# Substitutions in a minibinder against LpxA

The target is acyl-[acyl-carrier-protein]--UDP-N-acetylglucosamine O-acyltransferase (LpxA) from Campylobacterota. The site consists mostly of loops, with some helix and strand, and mixes hydrophobic side chains, glycines and basic residues.

Target sequence: MSQNQNNIHSSVIIENGAKIASNVIIGPFCHIGKNVELKDGVILQSNIILRGKLEVDEGVKIFSFSTIGSDISDIKIGEKTHIREFTQIGAQESEDGSNKKIIIGANNFLMGYVQVFSGVELGDFCIVTNAVRLYENVKCQDRVILGGFSVIEANNTIGTGVMIGGASVVDSDIPPFMLVEGNKATIKGLNAIGLRRRLENRGDIEDIKAVFKKILGDGADKILAQEIADTNPNEFIKKLASFVASSNIK

Starting binder sequence: MSSSSSSSELRSLYYELLERIPDTYDDPKAFEEFEELLKEFVRLFGGDPSAQRIIRSFREFLRDRR

Here is the predicted structure of the unmutated complex.
């Protein structure tokens, strides 16, 4: 369909079996594997390789020289997510030999040179800045911000609303709404900037601070965290407490 | 970075810009506010070499959001 596919450059290779919506735009020198699905409004810039089982949801934009998938991968990318240049998602051999599904949610912004390994789950509205590495089975909840050149070590969960400073190495689960930085990363306090944008009552930040001190001040108190998660009416406090109750935080 | 107050201000405003990006997807007012904040960032830090890459990245982000 090259000319209702003026949208698809003549140099593009599309393997038989690929499912491509009629309004998808594909620039020069892209290669689309047989098990790839590109939904409405997807834009591929140039020199992009898509392999394996891959679902790319509506309005996703992928920039030049990015590689998504391998012959054995299973990847889903949620609507309106942007993936900048030279980013690799599920294209690298996993250190543990595993090949677990990668799920990237909606409205994420992945900057250049990002690497995402097998089993990673990224929520919605996350910012993954330049050269970040998300190792195997990392889980980032919604609205996580990862500073450039940071590494999240395998099997860790980053709570909703966390901000990780640049050049950090994170080797533990991080509770919601924290500001974290360093190599090795430590909690520096609350992500106040993010919280003030999201709290309906900005005075609640003092209540969140108090809970943080109670359940994490002298190491994680999972019993108290569970009690607070069960009884506190504030949804931000419930998220923080639920996370602490169920995770491997020190 | 426990550097000077201007370095701390640059970092804080950069984080503020990052926090606003997700809100710009479906909210024209949030997009306008982001643009105004970026103008202020450029005014304050446009002469700082480290800020130039940040500014270029955000301007590319704006251009790609047609």
């Amino acid at each position: 369909m090259s000319q209702n596919q003026n949208n698809i450059h003549s140099s593009v290779i599309i393997e038989n079996g690929a499912k491509i919506a009629s309004n998808v735009i594909i620039g020069p020198f892209c290669h689309i594997g047989k098990n790839v699905e590109l939904k409405d409004g997807v834009i591929l810039q140039s020199n992009i390789i898509l392999r394996g089982k891959l679902e790319v949801d509506e309005g996703v934009k992928i920039f030049s020289f990015s590689t998504i998938g391998s012959d054995i991968s299973d990847i889903k990318i949620g609507e309106k997510t942007h993936i900048r240049e030279f980013t690799q998602i599920g294209a690298q051999e996993s250190e543990d030999g595993s090949n677990k599904k990668i799920i990237i949610g909606a409205n994420n912004f992945l900057m250049g040179y990002v690497q995402v390994f097998s089993g990673v789950e990224l929520g919605d509205f996350c910012i993954v800045t330049n050269a970040v590495r998300l190792y195997e089975n990392v889980k980032c909840q919604d609205r996580v911000i990862l500073g450039g050149f940071s590494v999240i070590e395998a099997n860790n969960t980053i709570g909703t609303g966390v901000m990780i400073g640049g050049a950090s190495v994170v080797d533990s689960d991080i509770p919601p709404f924290m500001l974290v930085e360093g190599n090795k990363a430590t909690i520096k306090g609350l992500n106040a900037i993010g919280l003030r944008r999201r709290l309906e009552n900005r005075g609640d930040i003092e209540d969140i601070k108090a809970v943080f001190k109670k359940i994490l001040g002298d190491g994680a108190d999972k019993i108290l965290a569970q009690e607070i998660a069960d009884t506190n009416p504030n949804e931000f406090i419930k998220k923080l407490a639920s996370f602490v109750a169920s995770s491997n935080i020190k | 970075m426990s550097s000077s107050s201007s370095s701390s201000e640059l970092r804080s405003l950069y984080y503020e810009l990052l926090e606003r990006i997700p809100d710009t997807y479906d909210d024209p007012k949030a997009f306008e506010e982001f643009e105004e904040l970026l103008k202020e960032f450029v005014r304050l830090f446009g002469g700082d070499p480290s800020a130039q890459r940040i500014i270029r990245s955000f301007r590319e982000f704006l251009r790609d959001r047609r």

All structures and outcomes here are computed rather than measured, so every effect on binding is a prediction. Each variant is made from, and compared with, the best design so far, called the working design. Residues cited with numbers up to 66 are the binder's, and higher numbers are the target's.

## 1. What does E19H do?

Result: The ranking is essentially unchanged, and Glu19 stays. In helix 1, histidine reproduces glutamate's contacts with target Ile145, Met163, Ile193 and Gly194, and its hydrogen bond to Asn191, which may explain the tie. Elsewhere, Ile21 gains target Phe109, while Arg11 loses its salt bridge to Glu181.

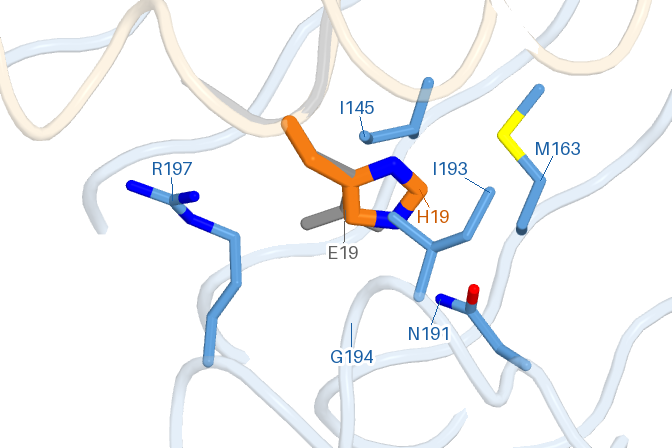
E19H near target Ile145, Met163 and Asn191, with the old side chain gray, the new one orange and target residues blue. Throughout, dashed lines are the polar contacts of just the one model drawn; only those that persist from model to model count as bonds in the text.

## 2. How does R20L fare?

Result: It ranks about level and is not adopted. Both helix 1 side chains rest against target Arg197. Leucine removes a close pairing of positive charges, and binder Glu33 gains a salt bridge to Arg197, yet this apparently helpful chemistry brings no predicted gain.

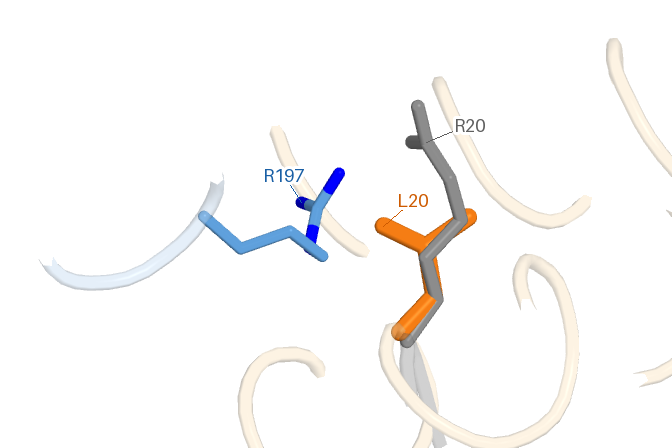
R20L beside target Arg197.

## 3. What follows from Y15Q with E60N?

Result: The pair ranks better and becomes the working design. In helix 1, Tyr15 lies against target Met163, whereas glutamine only grazes that area. In helix 3, Asn60 contacts target Arg84 without glutamate's salt bridge.

The binder shifts: Tyr14 hydrogen-bonds to the backbone of target Gly148, and Leu18 moves from Ile145 to Gly147 and Met163. Glu19 loses target Ile145 and Asn191. Glycines allow close approach to the backbone, so this seating may explain the gain, though neither substitution can be credited alone.

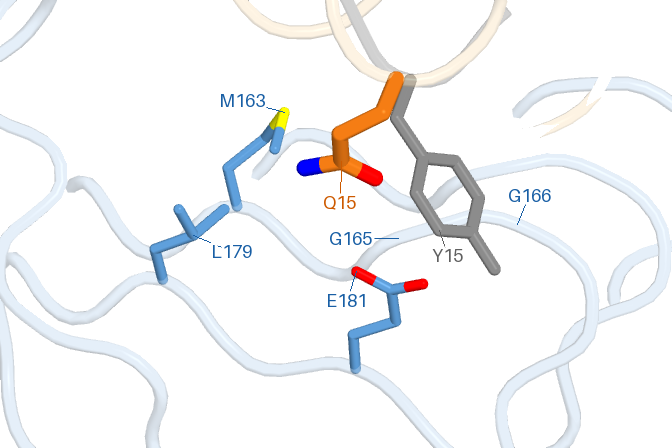
Y15Q near target Met163, Leu179 and Glu181, with the old binder overlaid on the new pose.

## 4. How do Q15S and I21F compare?

Result: Together they bring a large predicted loss and are dropped. Ser15 contacts target Met163. In the binder's loop, Phe21 keeps target Ile127 and adds Phe109, but lacks isoleucine's Ile145 contact and backbone hydrogen bond to Arg197. The binder moves, undoing the new Tyr14 and Leu18 contacts. Either substitution could be responsible.

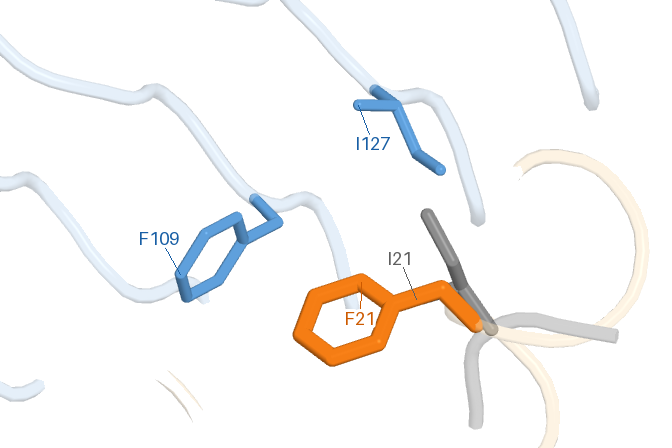
I21F with target Phe109 and Ile127, the old binder overlaid on the new pose.

## 5. What is the effect of R53L?

Result: A predicted gain, which is carried forward. Arg53 in helix 3 makes a backbone hydrogen bond to target Asn130. Leucine instead nestles against Tyr113 and Asn130, and binder Ser57 gains contact with Met111. A compact nonpolar side chain plausibly suits this partly aromatic surface better than a long, charged one.

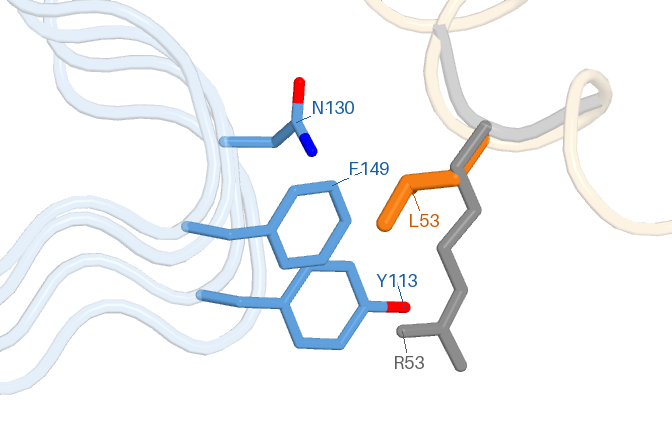
R53L among target Tyr113, Asn130 and Phe149.

## 6. What happens with R20L and S57N?

Result: This variant ranks far worse and is set aside. Leu20 touches target Arg197 but gives up Arg20's backbone hydrogen bond to it, along with the Ile193 contact. In helix 3, Asn57 only skims Met111 and Asn130. The binder shifts, and Tyr14 and Leu18 lose their hold around Gly147 and Gly148. R20L was neutral earlier, which casts suspicion on S57N, although the background differed.

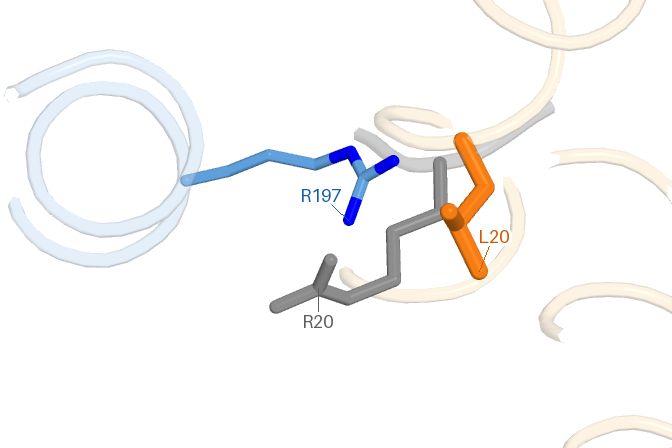
R20L beside target Arg197, with the old binder overlaid on the new pose.

## 7. Where do D23Q and N60E rank?

Result: Far worse, so neither is kept. Loop residue Asp23 has a backbone hydrogen bond to target Arg143 and a salt bridge to Arg198, while Asn60 contacts Arg84. The variant docks differently, with neither replacement in lasting contact. Removing negative charge beside arginines is a plausible cause, but it is not isolated.

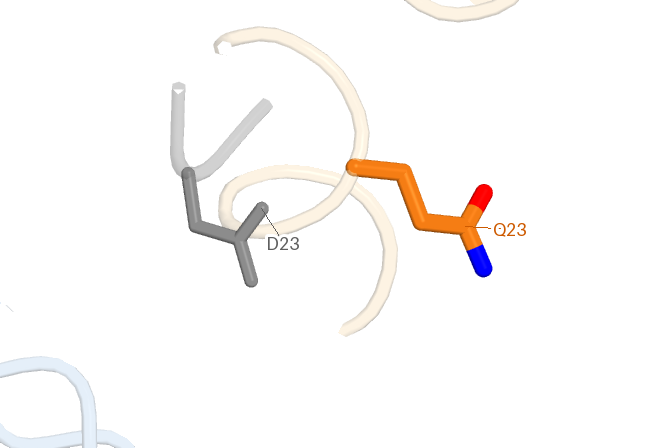
D23Q with the old binder overlaid on the new pose and no target residue near enough to draw.

## 8. What does P22Q change?

Result: The predicted loss is large, and proline stays. Loop residue Pro22 only brushes target Ile127 and Arg197, and glutamine scarcely reaches Cys126. The binder shifts, taking Leu18 off Gly147, Met163 and Gly165. Proline restricts the backbone, so its value may lie in shaping the loop.

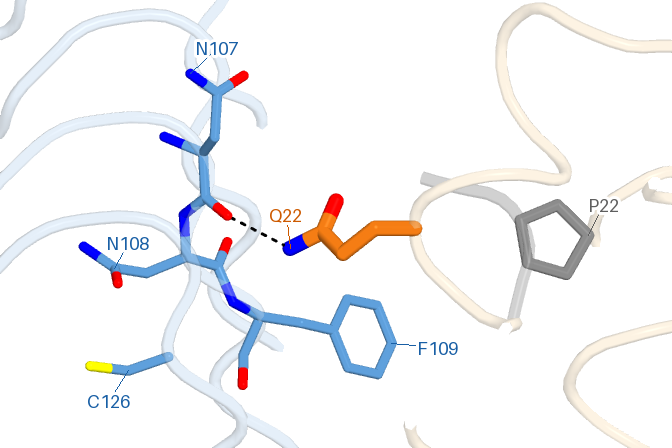
P22Q near target Asn107, Phe109 and Cys126, with the old binder overlaid on the new pose.

## 9. How does F58W compare?

Result: It ranks much worse and is discarded. Phe58 in helix 3 sits against target Met111, a favorable pairing of aromatic ring and sulfur-containing chain. Tryptophan finds no stable contact, and the binder adopts another pose. The larger ring may not fit.

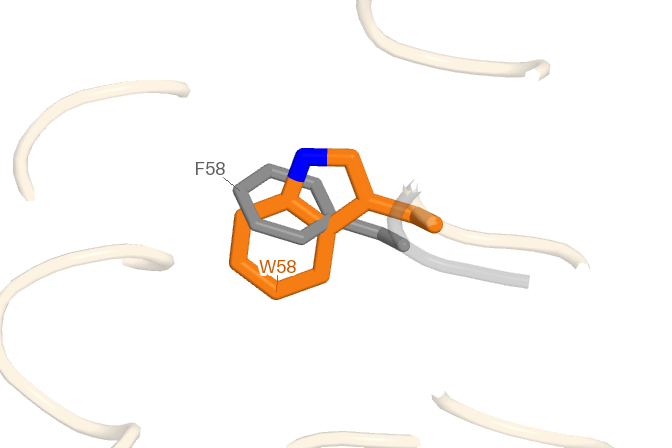
F58W with the old binder overlaid on the new pose and no target residue within drawing range.

## 10. What comes of R20I with Y25F?

Result: The combination ranks better and is the new working design. Ile20 keeps the backbone hydrogen bond to target Arg197 but drops the Ile193 contact. In the loop, Phe25 still lies against Asn107 and Phe125, without tyrosine's hydrogen bond to Asn107. Binder Arg65 gains target His82, and Ser57 loses Met111. Less positive charge near Arg197 may help, and the hydroxyl seems dispensable, but their effects cannot be separated.

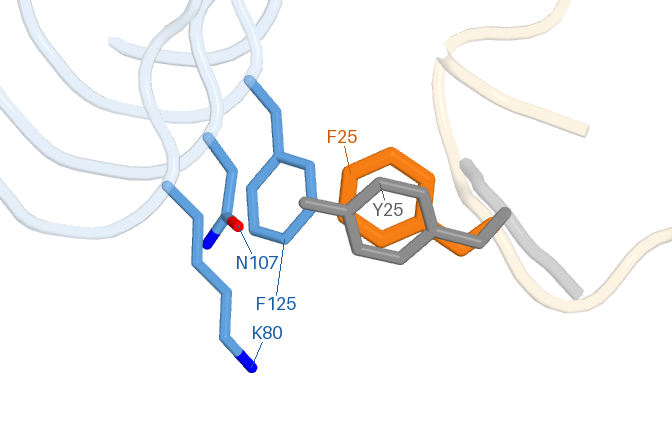
Y25F with target Lys80, Asn107 and Phe125.

## 11. How do P22Q and D26E fare together?

Result: They give a large predicted loss and are not retained. Unlike proline, Gln22 hydrogen-bonds to target Arg198 and the backbones of Phe125 and Arg143. Loop residue Asp26 has no consistent target partner, whereas Glu26 reaches Phe125 and forms a salt bridge with Arg143. However, the binder shifts and Tyr14 and Leu18 lose their seating, which may outweigh these additions.

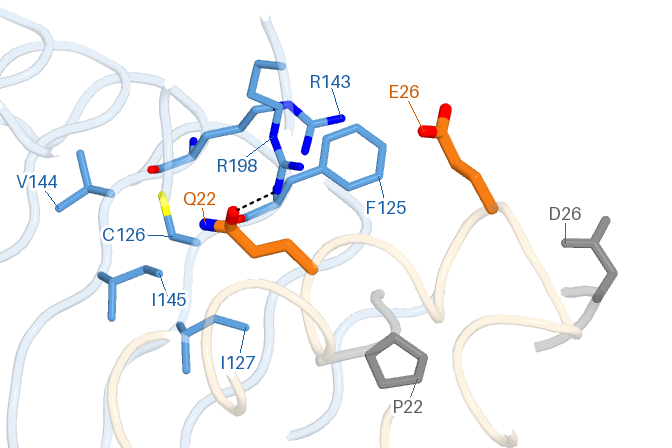
P22Q and D26E near target Phe125, Arg143 and Arg198, with the old binder overlaid on the new pose.

## 12. What do D23W and I54Y do?

Result: The variant ranks far worse and is dropped. Tryptophan removes the charge that pairs Asp23 with target Arg143 and Arg198. Tyrosine adds bulk in helix 3, where Ile54 lightly touches Asn130. The model cannot place this binder reliably, so no new contacts are available to explain the loss.

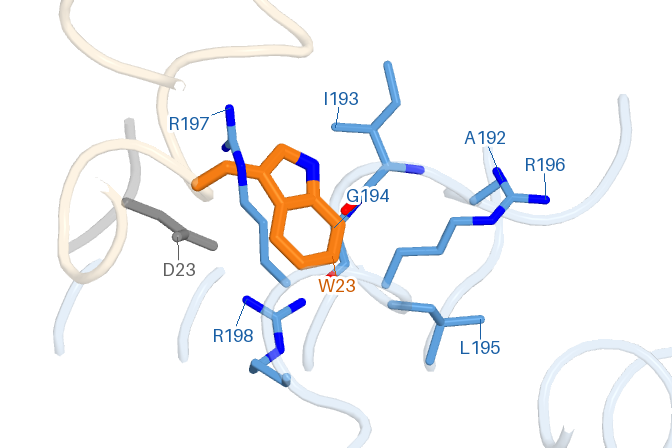
D23W laid onto the earlier design's pose, near target Ile193, Arg197 and Arg198.

## 13. What about R11K with D26E?

Result: A large predicted loss leaves the working design unchanged. Neither original residue holds a regular target contact. Lys11 in helix 1 grazes target Glu181, and Glu26 meets Phe125. The binder slides, breaking Tyr14's bond to Gly148 and moving Leu18 back to Ile145, a likely source of the loss.

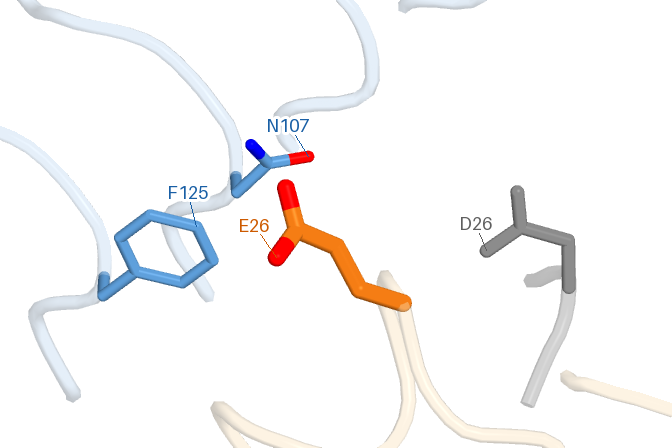
D26E near target Asn107 and Phe125, with the old binder overlaid on the new pose.

## 14. How does I20L with D26E rank?

Result: It ranks much worse, and both are left behind. Leu20 touches target Arg197 without isoleucine's backbone hydrogen bond. Glu26 gains Phe125 and a salt bridge to Lys80, but Tyr14 and Leu18 are displaced again.

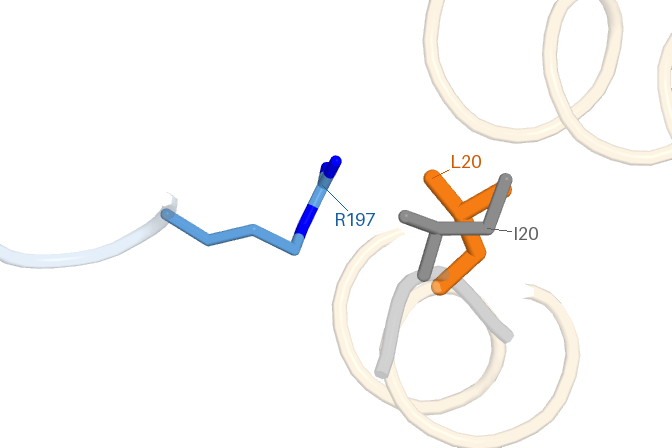
I20L beside target Arg197, with the old binder overlaid on the new pose.

## 15. What does D26E do alone?

Result: It produces a large predicted loss, so Asp26 stays. Glutamate reaches target Phe125, and the same Tyr14 and Leu18 contacts disappear as the binder shifts. One extra methylene apparently favors a poorer seating. D26E could therefore account for variants 11, 13 and 14, which say little about R11K or I20L individually.

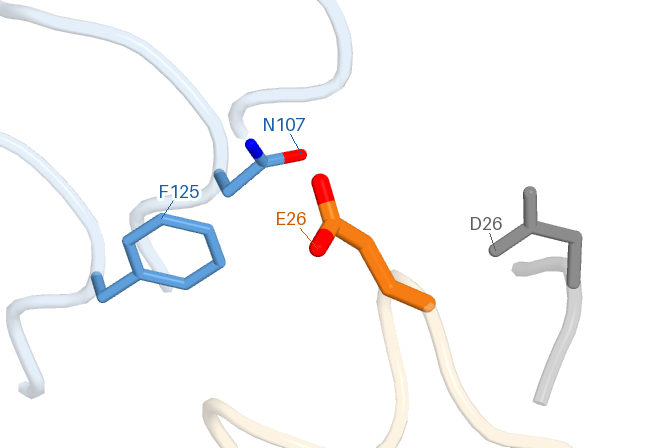
D26E alongside target Asn107 and Phe125, with the old binder overlaid on the new pose.

## 16. What does P22Q do in the current working design?

Result: It ranks far worse and is rejected. Glutamine replaces proline's light contacts with hydrogen bonds to the backbones of target Phe125 and Arg143. Meanwhile, Ile20 and Ile21 lose their backbone bonds to Arg197, and Ile21 leaves Ile145. Every P22Q variant sacrifices contacts elsewhere, consistent with proline organizing the loop.

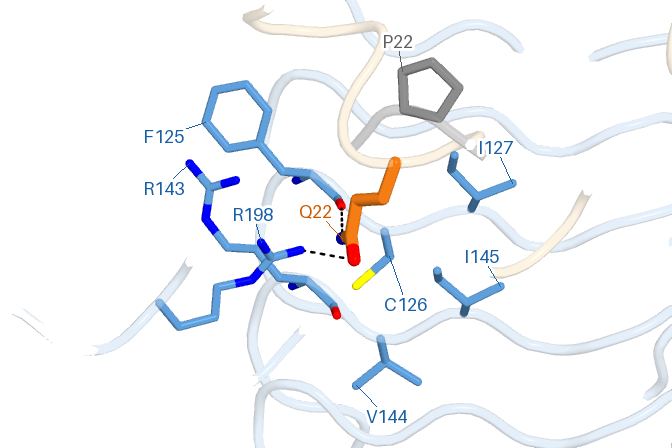
P22Q among target Phe125, Arg143 and Ile145.

## What this target wants from a binder

The best design is variant 10, which carries Y15Q, R20I, Y25F, R53L and E60N. It ranks far better than the start, and its interface is predicted with confidence.

Final sequence: MSSSSSSSELRSLYQELLEIIPDTFDDPKAFEEFEELLKEFVRLFGGDPSAQLIIRSFRNFLRDRR

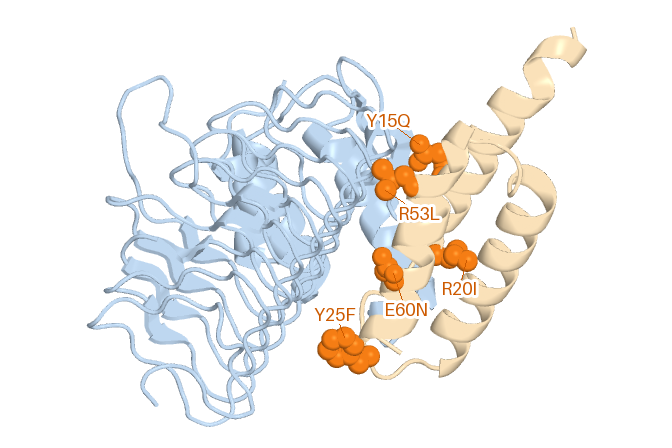
The final complex, with the target pale blue, the binder pale orange and side chains that differ from the start as orange spheres.

In helix 1, the predictions favor Tyr14 hydrogen-bonding to the backbone of target Gly148, with aliphatic Leu18 against Gly147, Met163 and Gly165. Neither is substituted directly, but many large losses disturb this seating.

In and beside the loop, they favor backbone bonds from Ile20 and Ile21 to target Arg197, with Ile21 against hydrophobic Ile127 and Ile145. They also favor proline at 22, an acid at 23 facing Arg143 and Arg198, an aromatic ring at 25 against Phe125, and the shorter aspartate at 26.

In helix 3, they favor leucine at 53 and phenylalanine at 58, with Phe61 covering target Phe109, Met111 and Ile127. Binder Asp64 pairs with Arg84, and Arg65 bonds to the backbones of Lys80, Asn107 and Asn108, although positions 61, 64 and 65 are untested.

The predictions argue against P22Q, D26E and F58W individually and, less directly, against removing the charge at 23. Added hydrogen bonds and salt bridges appear to be a poor trade when they disturb how the rest of the binder sits.